Interviewer: The target is a Uma2 family endonuclease from Eubacteriales: MSLPQEKKYSYADLLAWEDDPTHYELYDGQLRALSSPTDVHQLILTELLTQIHTHLRGTCRKIYPAPLDVRLFENNGDNPKNVKTVVQPDLSVACKKNGKVDTRGIHGAPDLIIEILSPSTKQYDCLIKYKLYQQAGVKEYWIVDPDKQLVLVYMLEDGQYYVPEVYTAKDIVPVGVLEDCSVDLTKVFPEE

The starting design is a 63-residue minibinder: MNLEEMTKEELVELLKARPRLLERVLMAAIDNPGDDRFLEAAEEFIEYAVEMREERRGRGRRR

Predicted structure:
């Protein structure tokens, strides 16, 4: 956010760069390069993925780890030149049968997005993504802080996120958009 | 209510009293890039919420 560019990009630009090893996000035409995650980030991601995936087996809902393009505001296969917001959330949950998952990823709002903070991803960036996910209609949004060992859970109510539920490493967290799914946080954060 | 005229400390106290205003404080942060008051207040409020949860857990154990 501190390095705005005058040139605006679209998803068509990202698609033209598929051979670039750098992964990118796009925020209303503003480009952001992603950095490689730390081992702690990946251990947290793996445990969250495992617990939720195990619950989702046999259902239409799937959980996807990054990298995967989520084109939050794309409808009906919009022309990539007109797609200005593309994210790669750490974890995304969407139903394969509702037509929003294709070979490039997800178009429209996933049911759940989980973002895990890293040294290269400041808490401010995840709070600013709050506006995007609220606007897109993402029903549940988690911010996971490895350093503080806490999880913020935002639920969408009447088109808005309000006060997050705050959970610590000792809690069991219900996944609101998934029936009978809970995440055991006592297993999520690595031992230091 | 004009959030842009409030100090960070006033914003934190507002959020403690009216937590549903967090959405509006975050929108002010987005609308005012380079002004750290809003995100700092939101962060401080989140830290407060963690403290309150831990205090409730401690009280539950002590009866």

Where do they meet?

Designer: The binder's second and third helices lie against a target helix bearing Q123, L127, Y130 and Q134, and against neighbouring strands and loops that include L152, V163, P164 and V166. Every structure and outcome here comes from computation, not from measurement.

Interviewer: Call the best design at each point the parent sequence. Following L to V at position 26, how does the binder compare with it?

Designer: It is predicted to bind comparably, so leucine stays. In the second helix, the smaller valine still reaches target L127 and Y130. Elsewhere, binder L39 gains contact with target Q123, and binder E54 a hydrogen bond to target T168, without evident benefit.

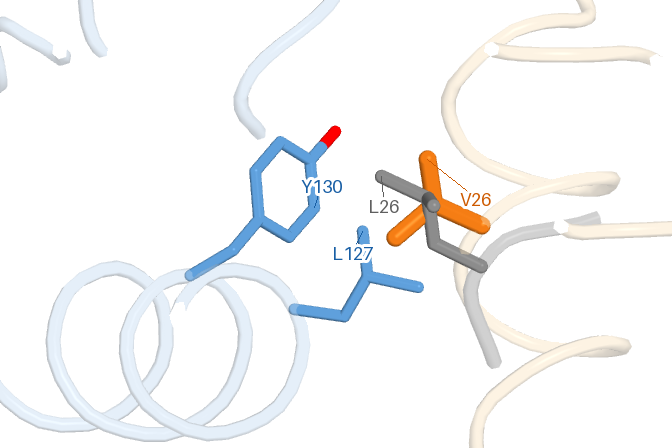
L to V at position 26, with the old side chain gray, the new one orange, and target L127 and Y130 blue. Dashes in these pictures mark polar contacts in a single prediction; the text counts only contacts that most of the models share.

Interviewer: Does E to L at position 23 improve affinity?

Designer: No, predicted affinity drops. This second-helix glutamate rests against target Y130 and hydrogen-bonds to Q134. Leucine's side chain cannot make that bond, which may be the cost, but the variant has no reliable placement to inspect.

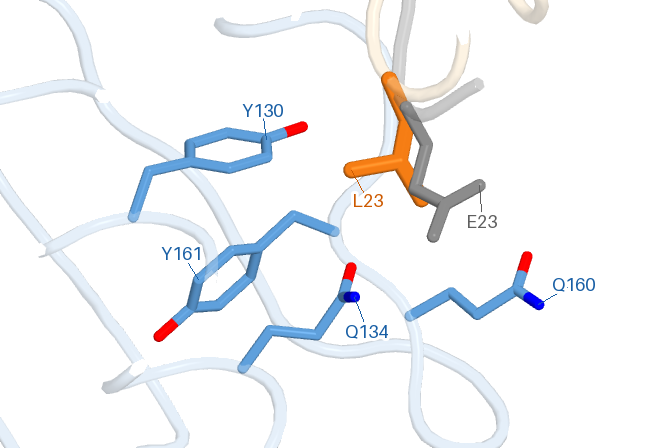
E to L at position 23, with target Y130, Q134, Q160 and Y161.

Interviewer: How does the variant with I to K at position 30 fare?

Designer: It fares worse in the prediction, and its docking is uncertain. The isoleucine, also in the second helix, lies against target K131, so lysine plausibly trades a nonpolar contact for repulsion between positive charges.

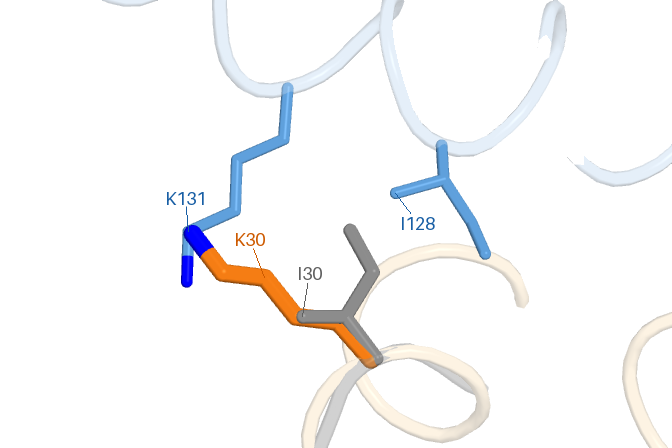
I to K at position 30, laid onto the parent's pose, with target I128 and K131.

Interviewer: Describe how the variant with E to I at position 43 binds.

Designer: More weakly than the parent sequence, as modelled, with no dependable pose. The third-helix glutamate touches target Q123, a polar neighbour that may suit a branched hydrocarbon poorly.

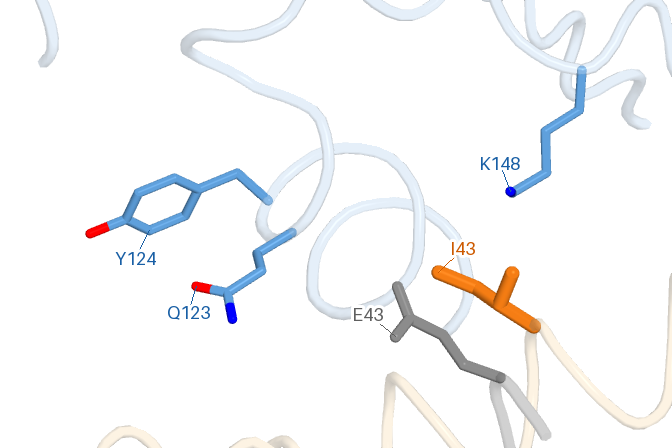
E to I at position 43, with target Q123, Y124 and K148.

Interviewer: Would L to K at position 39 give me a better binder?

Designer: No, a worse one is expected. This third-helix leucine nestles against target Y124 and L127. The variant cannot be placed with confidence, perhaps because that hydrophobic patch offers nothing to offset a charge.

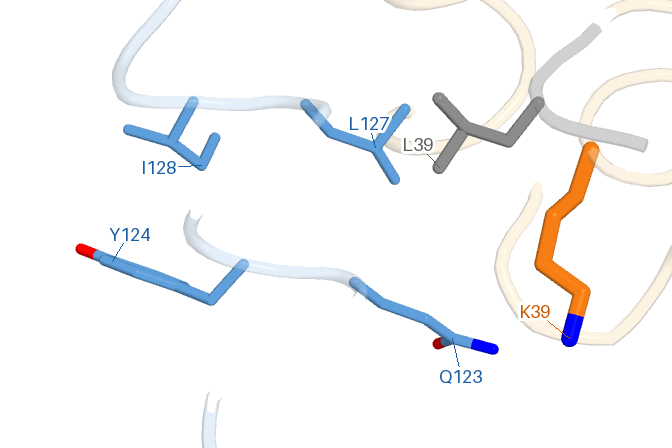
L to K at position 39, with target Q123, Y124, L127 and I128.

Interviewer: Following L to F at position 39, how does binding compare?

Designer: It is predicted to be better, and F39 enters the parent sequence. Phenylalanine keeps target L127 and meets Q123 in place of Y124, suggesting that a larger nonpolar group fits well. Binder E54 also hydrogen-bonds to target T168, although that bond accompanies valine at 26 without any gain.

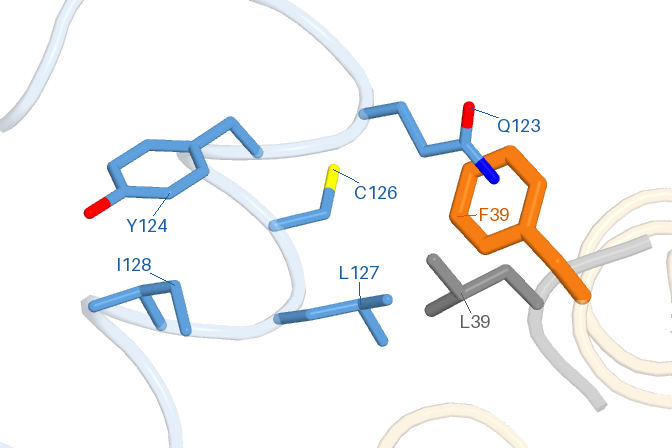
L to F at position 39, with target Q123, Y124, C126, L127 and I128.

Interviewer: Does E to N at position 23 improve affinity?

Designer: Yes, computed affinity improves greatly, and N23 is carried forward. In the current parent, glutamate simply leans on target Y130. Asparagine hydrogen-bonds to target Y130, Q134 and the backbone of Y161, and rests against Y161 too. Its short amide both donates and accepts hydrogen bonds, which probably explains its advantage over glutamate and leucine, even though binder M27 loses contact with target K131.

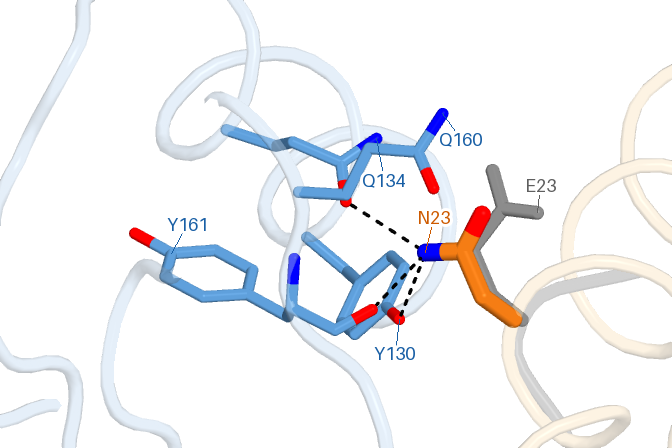
E to N at position 23, with target Y130, Q134, Q160 and Y161.

Interviewer: How does I to Q at position 46 fare?

Designer: Far worse, by prediction. From the third helix, isoleucine contacts target L152 and P164, whereas glutamine keeps only L152. Binder N23 also loses its bond to the target Y161 backbone, so a polar group on this hydrophobic patch may disturb the wider fit.

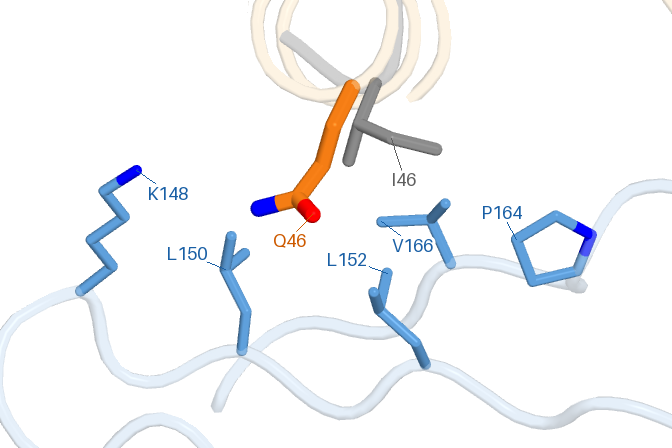
I to Q at position 46, with target K148, L150, L152, P164 and V166.

Interviewer: Describe how the variant with A to L at position 49 binds.

Designer: More tightly, as modelled, so L49 joins the parent sequence. The third-helix alanine only grazes target V166. Leucine settles against both P164 and V166, apparently filling space over a nonpolar surface.

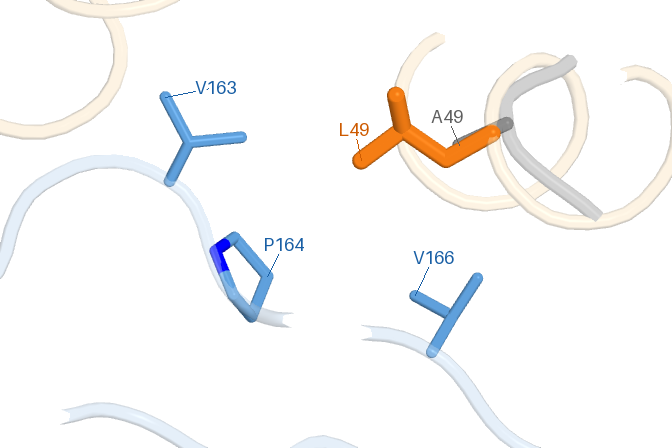
A to L at position 49, with target V163, P164 and V166.

Interviewer: Would P to V at position 19 give me a better binder?

Designer: No, a much worse one is predicted, with no trustworthy pose. Proline sits early in the second helix, against target V163. Valine is also nonpolar, so the ring's shape or its constraint on the backbone may be what matters.

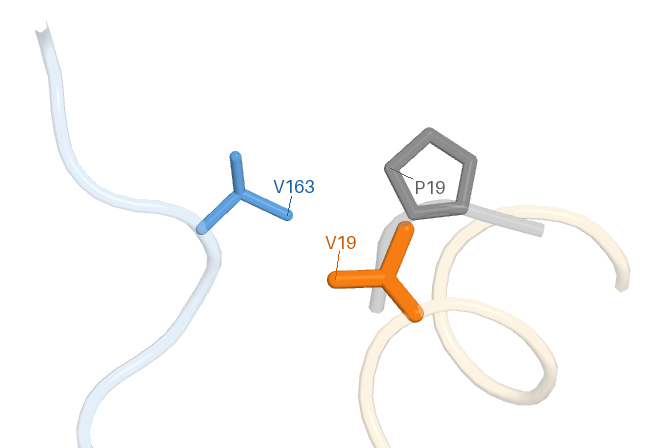
P to V at position 19, with target V163.

Interviewer: Following R to E at position 20, how does the binder compare?

Designer: It is expected to bind comparably, and arginine stays. That second-helix arginine forms a salt bridge with target E157 and lies along Y162. Glutamate merely brushes target Y162 and V163, and binder R57 loses contact with target K170. These interactions seem dispensable.

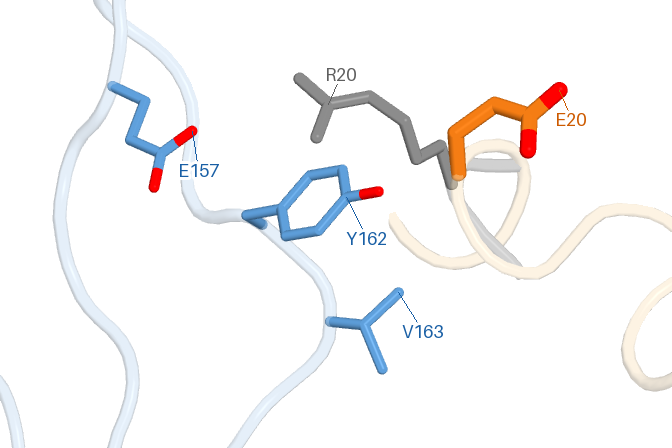
R to E at position 20, with target E157, Y162 and V163.

Interviewer: Does P to E at position 19 improve affinity?

Designer: No, predicted affinity drops sharply. Where proline meets target V163, glutamate's contacts are unknown, because the variant's placement is uncertain. With both a charged and a nonpolar replacement faring badly, proline's geometry looks important.

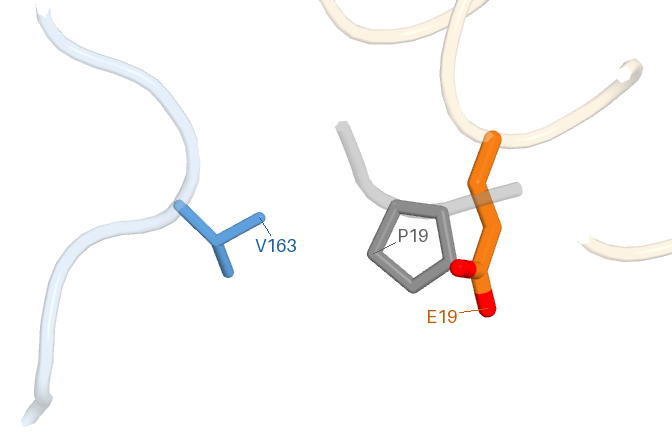
P to E at position 19, laid onto the parent's pose, with target V163.

Interviewer: How does F to M at position 39 fare?

Designer: About equally in the prediction, so phenylalanine remains. Methionine preserves the contacts with target Q123 and L127, while binder E43 gains a hydrogen bond to Q123. A long nonpolar side chain apparently serves as well as a ring.

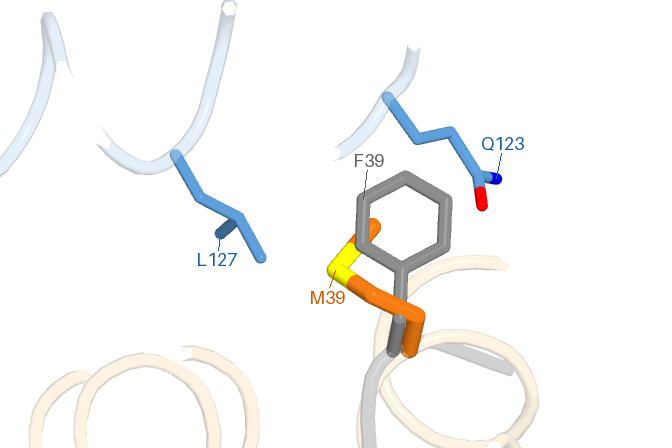
F to M at position 39, with target Q123 and L127.

Interviewer: Describe how the variant with R to E at position 57 binds.

Designer: Much as the parent sequence does, by computation, so the edit is not kept. The third-helix arginine contacts target K170 and forms a salt bridge with D171, while glutamate only skims K170. That bridge presumably contributes little.

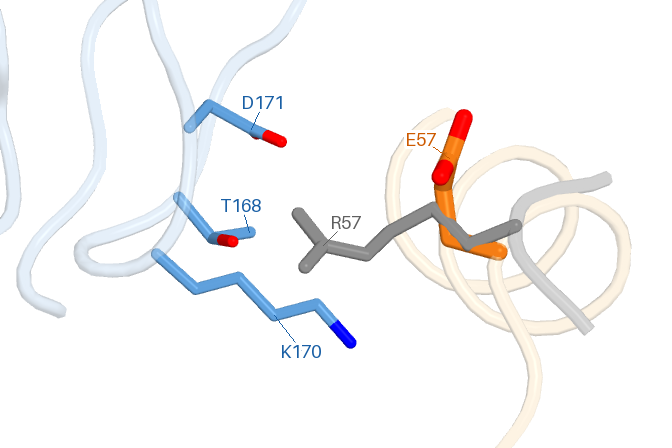
R to E at position 57, with target T168, K170 and D171.

Interviewer: Would E to K at position 47 give me a better binder?

Designer: No, an equivalent one is predicted, and glutamate stays. This third-helix residue forms a salt bridge with target K148 in the starting design but hardly reaches it in the current parent. Lysine finds no stable partner, and there seems little to lose.

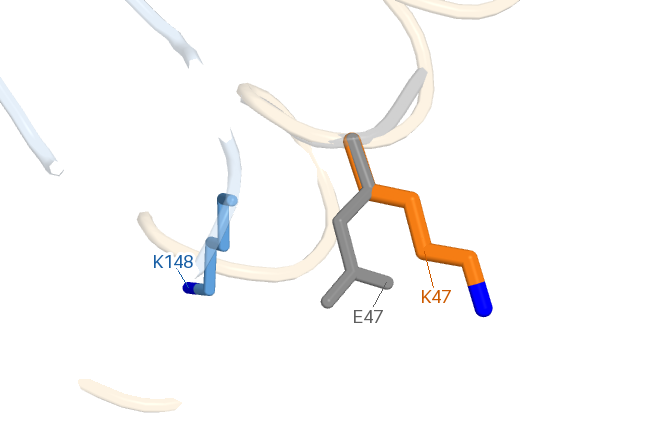
E to K at position 47, with target K148.

Interviewer: Which design comes out best overall?

Designer: The one combining L to F at 39, E to N at 23 and A to L at 49. It has a confidently modelled interface and is predicted to bind far better than the start: MNLEEMTKEELVELLKARPRLLNRVLMAAIDNPGDDRFFEAAEEFIEYLVEMREERRGRGRRR

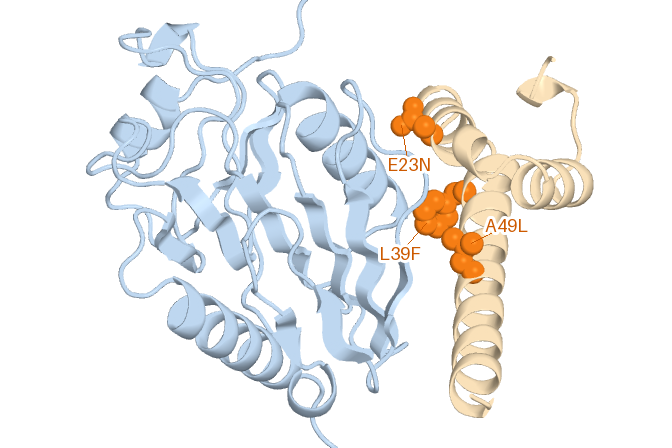
The final complex, with the target pale blue, the binder pale orange, and side chains that differ from the start as orange spheres.

Interviewer: What does this target want from a binder?

Designer: The predictions favor hydrophobic packing alongside a well-matched polar site. On the binder, that means asparagine at 23 to hydrogen-bond with target Y130, Q134 and the Y161 backbone, and phenylalanine or methionine at 39 against target Q123 and L127. They also favor binder I46 and L49 over target L152, P164 and V166, proline at 19 beside target V163, and isoleucine at 30 by target L127 and K131.

Single charge reversals at binder positions 20, 47 and 57 appear tolerated. The predictions argue against lysine at 30 or 39, leucine at 23 and isoleucine in place of glutamate at 43, and most strongly against glutamine at 46 or giving up the proline at 19.